Client: The target is the MBG domain-containing protein from Pseudomonas aeruginosa: ALLNVIADAKTKVYGDADPSLTYQVSGLKNGDTAGAVLNGGSLSRVAGENVGVYGINQGDLALNSGNYDLSYQGNNLTSA

The starting nanobody, numbered sequentially along its chain, is: EVQLVESGGGVVQPGGSLRLSCAASGSISRIILMAWYRQAPGKQRELVALILSDGSTKSADSVKGRFTISRVNAKDTVYLQMNSLRPEDTALYYCYMEDKSGDTVTVYWGQGTLVTVSS

Backbone model:
């Protein structure tokens, strides 16, 4: 089955700490939870503290189940 | 926007106890799973314990009998009671929650609270 993971867009003010990176999961079957199907990994983002746009990457988030195929769609952290 | 706020970490001696707590704030639909993960230096993040909305739980073998996860029904709050702490329990402990809205689950992570077990 197809499991979709879509990163949420994030913003921050220059000089602030990064917000927590969040994502949405869809396509879970048979009462499976995201935590059971994924490995507990976290998203990451392109390094940098200057004002700008930084891609949010899959990081070490991965499948922990052979019953799904993972589709990841990234987003951006915008520092302004 | 949703934030997970952790508390309860600290420094304890081996054999000691700590209670971690984590509360979700913001626009919550329905929290279906709450959990604690931990990451020690140089190791991968690992599940410590989880609790589902029906009250069922799962714990890592390394903490069974020592750690108890619980949740407050009326609040989006999860606790981890850690007893008989050992030096190998030293790690950054992360709160984790799954918020379900329709067919989509949003996953939230806390910033982490440090637990240090040292003599």
């Amino acid at each position: 089955a197809l499991l979709n993971v879509i990163a949420d867009a994030k913003t921050k003010v220059y000089g602030d700490a990064d917000p927590s990176l969040t994502y949405q999961v869809s396509g879970l079957k048979n009462g499976d939870t995201a935590g059971a199907v994924l490995n507990g990994g976290s998203l990451s983002r392109v390094a940098g503290e200057n004002v700008g746009v930084y891609g949010i990457n899959q990081g070490d988030l991965a499948l922990n189940s052979g019953n799904y195929d993972l589709s990841y769609q990234g987003n951006n952290l915008t520092s302004a | 926007e949703v934030q997970l706020v952790e508390s309860g970490g600290g420094v304890v001696q081996p054999g000691g106890s700590l209670r971690l707590s984590c509360a979700a704030s913001g626009s919550i639909s329905r929290i279906i799973l709450m959990a604690w993960y931990r990451q020690a230096p140089g190791k991968q993040r690992e599940l410590v314990a989880l609790i589902l909305s029906d009250g069922s739980t799962k714990s890592a073998d390394s903490v069974k009998g020592r750690f108890t996860i619980s949740r407050v029904n009326a609040k989006d709050t999860v606790y981890l009671q850690m007893n008989s702490l050992r030096p190998e329990d030293t790690a950054l402990y992360y709160c984790y929650m799954e918020d379900k809205s329709g067919d989509t689950v949003t996953v939230y992570w806390g910033q982490g609270t440090l637990v240090t077990v040292s003599s």

Consultant: The structures and binding effects here are model predictions, so experiments might show something different.

Client: The first trial makes I28→V/T104→I in the binder. What happens?

Consultant: The pair is predicted to bind more tightly and becomes the template. Position 28, in CDR1, has no lasting target contact either way. In CDR3, I104 rests against the target's Q24 as threonine did, perhaps offering it more nonpolar surface. The binder's Q111 gains a hydrogen bond to the backbone of target D18, while its E98 loses contact with target T33. Neither change can take the credit alone.

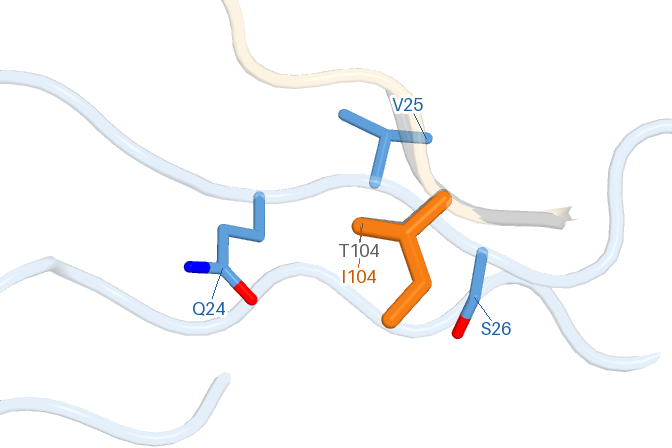
T104→I beside target Q24, V25 and S26, with the old side chain gray, the new one orange and target residues blue. Dashes in these pictures mark polar contacts in a single prediction; the discussion ignores those that don't recur across predictions.

Client: What about L33→E, in CDR1?

Consultant: This is expected to be a much stronger binder, and it is carried forward. Leucine only leaned on the target's T33, whereas glutamate hydrogen-bonds to it, which suggests that this loop residue prefers a polar partner. The binder's E98 also regains contact with T33, and its framework residues R45 and W109 gain hydrogen bonds to the target's G41 backbone and Y23, respectively.

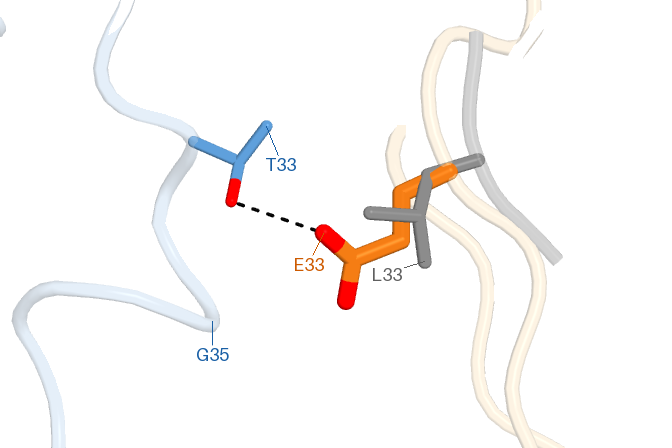
L33→E with target T33 and G35.

Client: How does E98→Y fare in CDR3?

Consultant: It is predicted to bind far more weakly. E98 fits against target T33 and A34 and hydrogen-bonds to the backbone of A34 and G35, in a short helix. With tyrosine, the binder has no reliable placement. A bulky ring probably cannot reproduce the way a carboxylate accepts bonds from backbone amides.

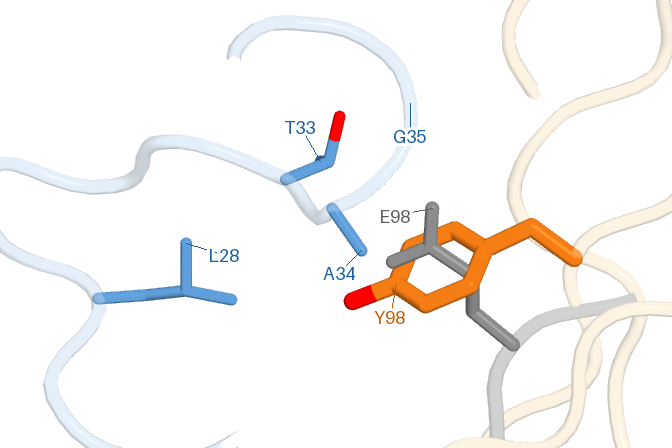
E98→Y with target L28, T33, A34 and G35.

Client: And V28→F/K100→Y?

Consultant: A much weaker binder is expected. Position 28 still makes no stable contact. In CDR3, K100 had none either, and tyrosine only grazes target L28, D32, T33 and A34. These contacts don't explain the loss.

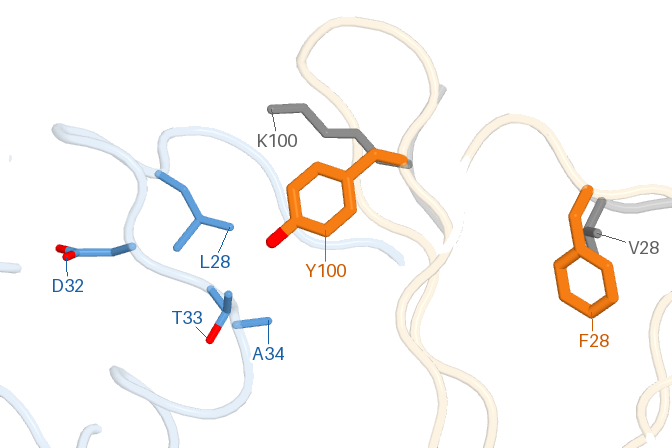
K100→Y and V28→F, with target L28, D32, T33 and A34.

Client: What comes of L52→F/D103→T?

Consultant: That variant is predicted to bind much more weakly. In CDR2, phenylalanine presses against target T33, which leucine only brushed. Position 103, in CDR3, stays at the fringe of target V25 and S26. The ring might crowd the polar contacts around T33, but the two changes can't be separated.

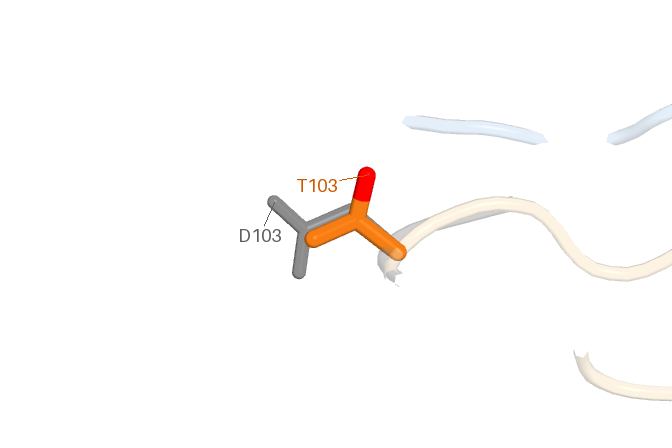
D103→T, with no target residue near enough to be drawn.

Client: Next is I32→W/V107→K.

Consultant: This is expected to be a far weaker binder. I32, in CDR1, lightly touched target T33. V107, in CDR3, lay against target Y23 and paired with it backbone to backbone, as neighboring strands do in a sheet. The variant has no dependable binding position. A long, charged lysine may disrupt that pairing, though the bulky tryptophan could contribute too.

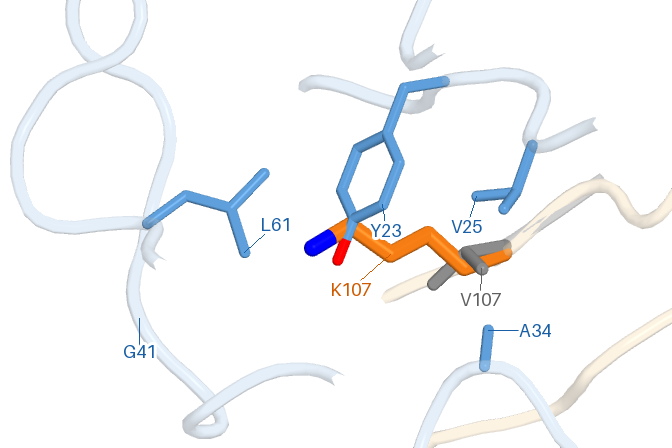
V107→K, laid onto the earlier design's pose, with target Y23, V25, A34, G41 and L61.

Client: What does E33→L/L52→A do?

Consultant: It is predicted to bind far more weakly. L33 gives up the hydrogen bond to target T33 and hardly reaches it, while A52 loses leucine's faint contact there. The bond from binder W109 to target Y23 also goes. This reverses the second trial's change, so losing glutamate is a likely cause, although alanine may add to it.

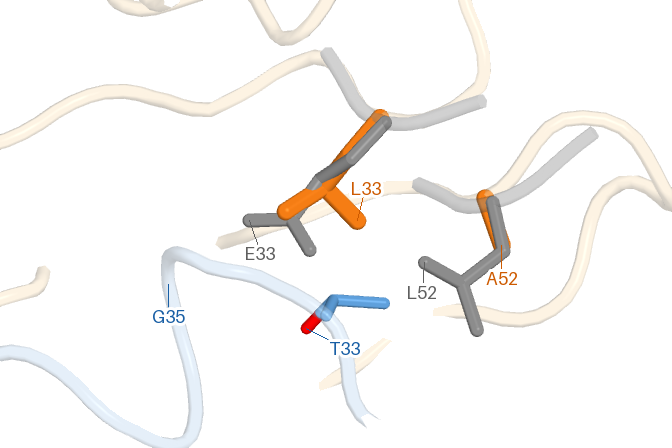
E33→L and L52→A, with target T33 and G35.

Client: How about S29→F/V105→T?

Consultant: The prediction is a weaker binder. Position 29, in CDR1, makes no lasting contact before or after. In CDR3, T105 keeps valine's backbone pairing with target V25 but loses its contact with target L28. A hydroxyl is plausibly a poorer neighbor for leucine than a methyl group, though an effect of F29 can't be excluded.

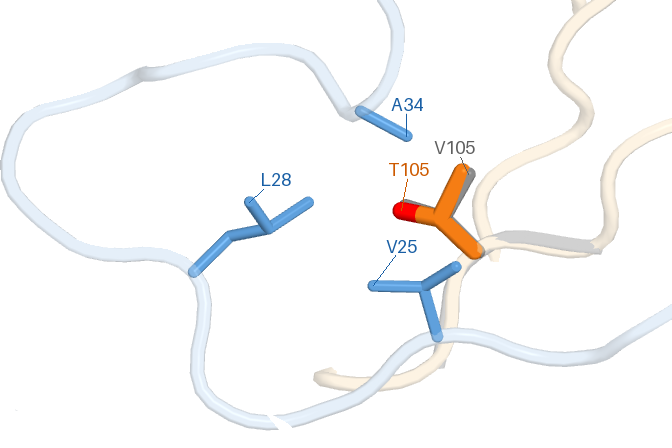
V105→T with target V25, L28 and A34.

Client: And S56→R, in CDR2?

Consultant: It is predicted to bind more tightly, so R56 joins the template. Neither serine nor arginine has a persistent contact with the target, which leaves the gain unexplained.

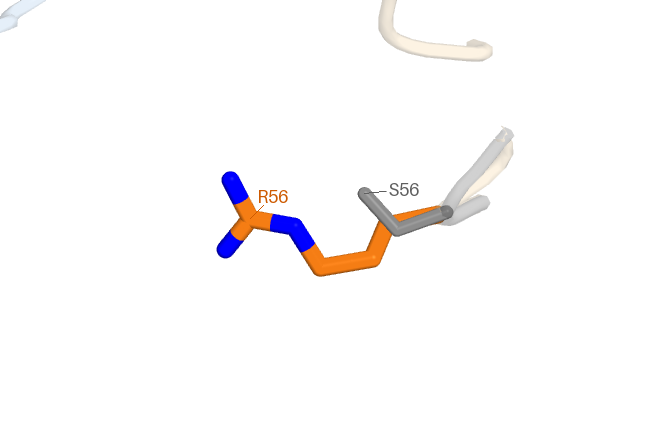
S56→R, with no target residue within drawing range.

Client: What follows from I104→Q?

Consultant: Expect a much weaker binder. Isoleucine sat snugly against target Q24, while glutamine only skims Q24, V25 and S26. The binder's T106 gains a hydrogen bond to Q24, apparently without compensating. A branched, nonpolar side chain may suit this strand better than a flexible, polar one.

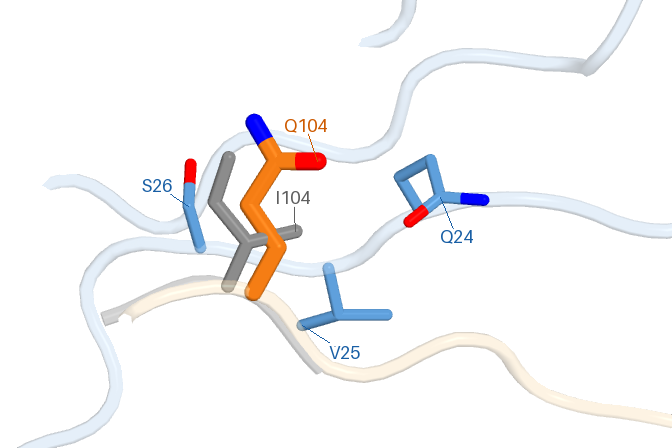
I104→Q with target Q24, V25 and S26.

Client: What happens with E33→P/E98→P?

Consultant: The variant is predicted to bind far more weakly, and it finds no convincing position on the target. Both glutamates are gone, along with the groups that hydrogen-bonded to target T33, A34 and G35. Proline also constrains the backbone and could distort either loop.

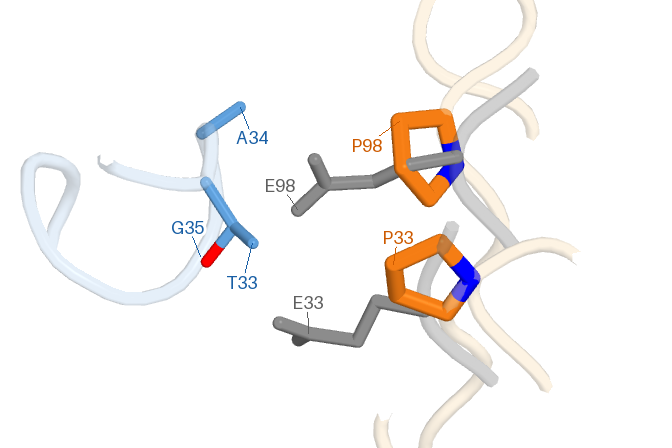
E98→P and E33→P, laid onto the earlier design's pose, with target T33, A34 and G35.

Client: And L52→I/I104→Q?

Consultant: This is expected to be a much weaker binder. I52 loses leucine's light touch on target T33. This time Q104 both contacts target Q24 and hydrogen-bonds to it, but the binder's W109 loses a backbone bond to target S20. Glutamine alone was already costly, and its new hydrogen bond does not rescue this pair.

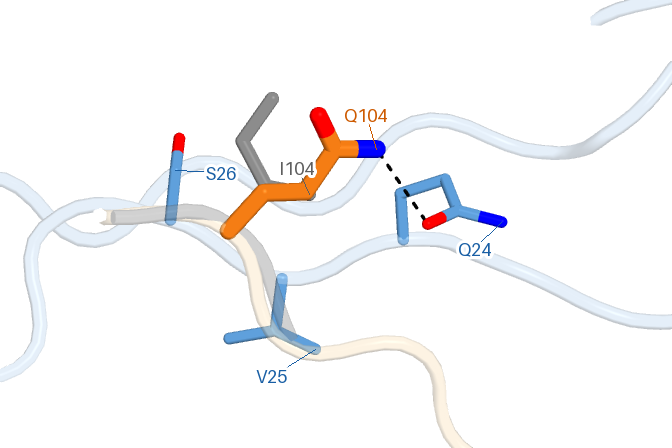
I104→Q in the paired variant, with target Q24, V25 and S26.

Client: How does E98→L/I104→T turn out?

Consultant: It is predicted to bind much more weakly, with no trustworthy placement. Leucine's side chain cannot form glutamate's hydrogen bonds to target A34 and G35, and threonine offers target Q24 less nonpolar surface. The starting design docked with T104, so L98 is the likelier cause.

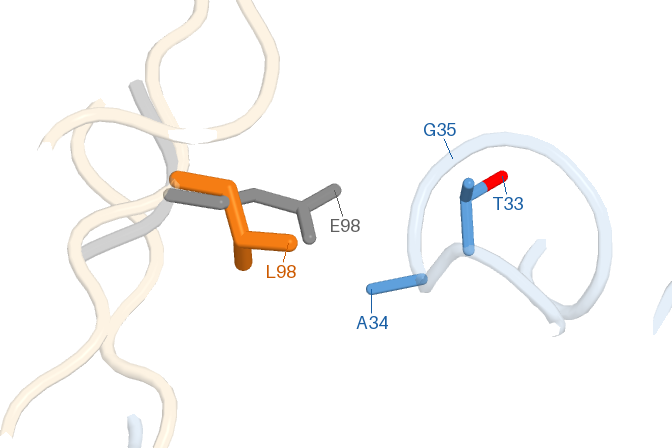
E98→L with target T33, A34 and G35.

Client: What about V107→W?

Consultant: A far weaker binder is predicted. Valine fitted against target Y23 while pairing with its backbone, and the tryptophan variant has no clear binding position. The large ring probably lacks room where the two strands meet.

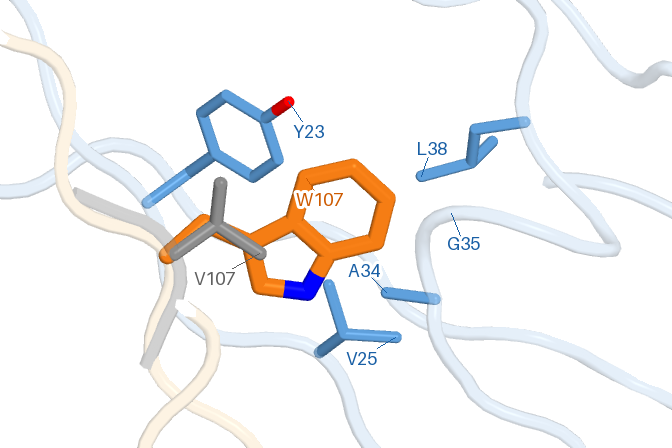
V107→W, laid onto the earlier design's pose, with target Y23, V25, A34, G35 and L38.

Client: And D103→N?

Consultant: It is predicted to bind about as tightly as the template, which keeps D103. Both side chains only graze target V25 and S26, so the negative charge seems to matter little here.

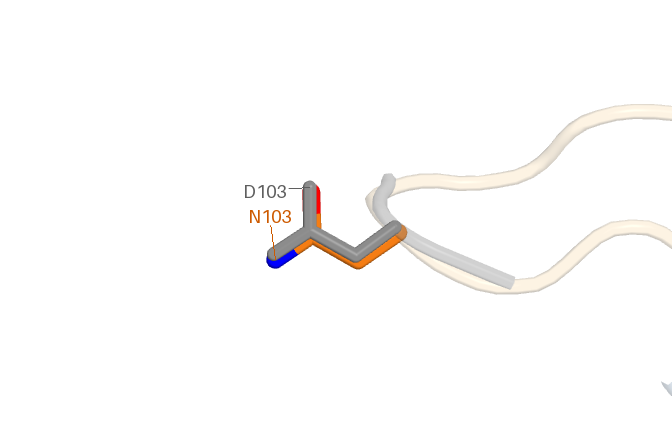
D103→N, with no target residue close enough to appear.

Client: What does E98→T give?

Consultant: It is expected to be a much weaker binder. Threonine just reaches target A34 and makes none of glutamate's hydrogen bonds, presumably because it is too short. The binder's E33 takes over bonding to the A34 and G35 backbone, but its R45, V105 and W109 lose their links to target G41, L28 and Y23, respectively. Satisfying the helix from another position apparently isn't enough.

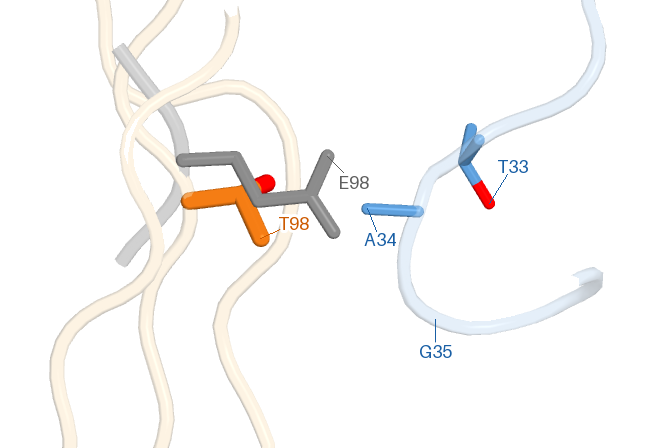
E98→T with target T33, A34 and G35.

Client: How does V107→T compare with the template?

Consultant: It is predicted to bind far more weakly. Threonine keeps both the backbone pairing and the contact with target Y23, and adds a hydrogen bond to that residue's backbone. The binder's Y96 gains contact with target G35, while its Y108 loses target T22. Threonine has nearly valine's shape, so the likely cost is taking a hydroxyl out of water into a nonpolar spot.

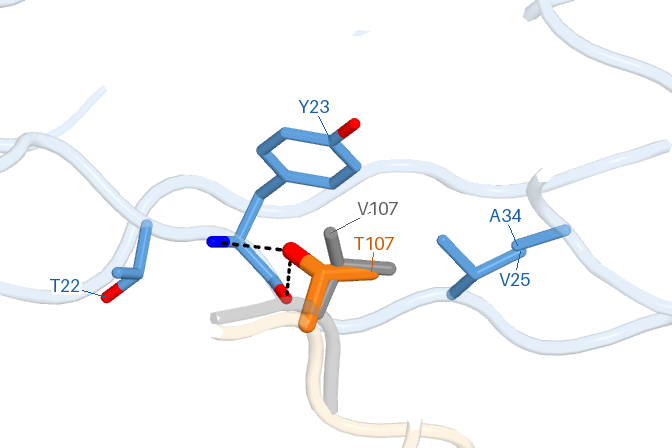
V107→T with target T22, Y23, V25 and A34.

Client: And E98→V?

Consultant: This is expected to be a far weaker binder, and its placement is unresolved. Valine is short and nonpolar, with no side-chain group to bond to the backbone of target A34 and G35. Like the other replacements here, it suggests that both glutamate's reach and its carboxylate matter.

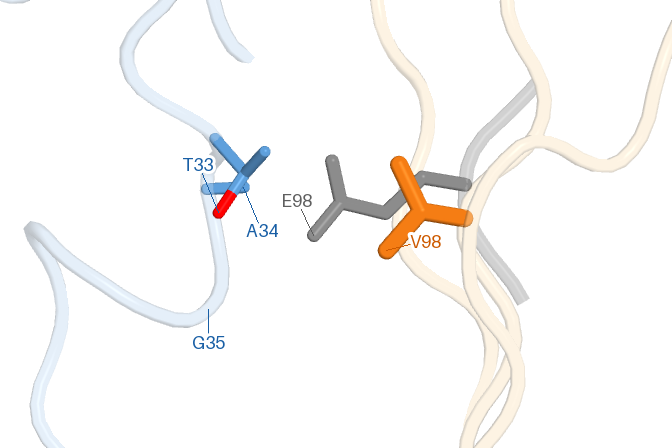
E98→V with target T33, A34 and G35.

Client: What happens with V107→L?

Consultant: It is predicted to bind much more weakly. Leucine contacts target Y23 and A34 but loses the backbone pairing with Y23. The binder's I32 settles against target T33, while its Y37, R45 and T106 lose their links to target G40, G41 and Q24, respectively. The longer side chain may push the strands apart, so being nonpolar seems insufficient.

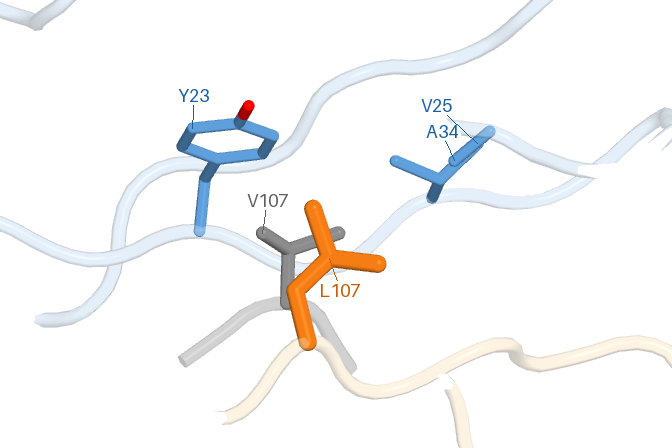
V107→L with target Y23, V25 and A34.

Client: Which design is best overall?

Consultant: The template carrying I28→V/L33→E/S56→R/T104→I. It is predicted to bind far more tightly than the start, and its modelled interface is confident. Its sequence is: EVQLVESGGGVVQPGGSLRLSCAASGSVSRIIEMAWYRQAPGKQRELVALILSDGRTKSADSVKGRFTISRVNAKDTVYLQMNSLRPEDTALYYCYMEDKSGDIVTVYWGQGTLVTVSS

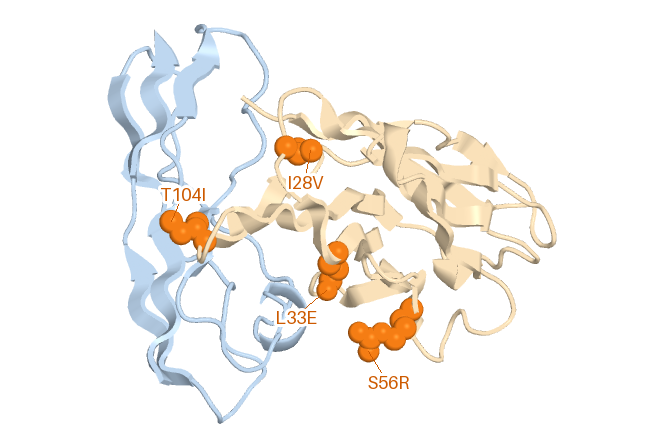
The whole final complex, with the target pale blue, the binder pale orange and side chains that differ from the start as orange spheres.

Client: So what does this target want from a binder?

Consultant: The predictions favor a CDR3 that pairs with the target's strand, with binder V105 against V25 and V107 against Y23. Position 107 appears to need a side chain that is both small and nonpolar. Isoleucine is preferred to glutamine at 104, beside target Q24, and valine probably suits 105, beside target L28. Binder T106 and Y108 extend the contact along target Q24 and T22.

At the target's T33 and the adjoining helix, the predictions favor glutamates: binder E33 for T33, and E98 for the backbone of A34 and G35, with Y96 also bonding to G35. R56 is favored without a contact to explain it.

The framework contributes too, though it was never varied. Binder Y37 and R45 meet the target's loop from G40 to S42, W109 through Q111 reach target D18, S20 and Y23, and E1 forms a salt bridge with target K10.

The predictions argue against replacing either of those glutamates, putting bulk or polarity at 107, or trading a close nonpolar fit along the strand for an extra hydrogen bond.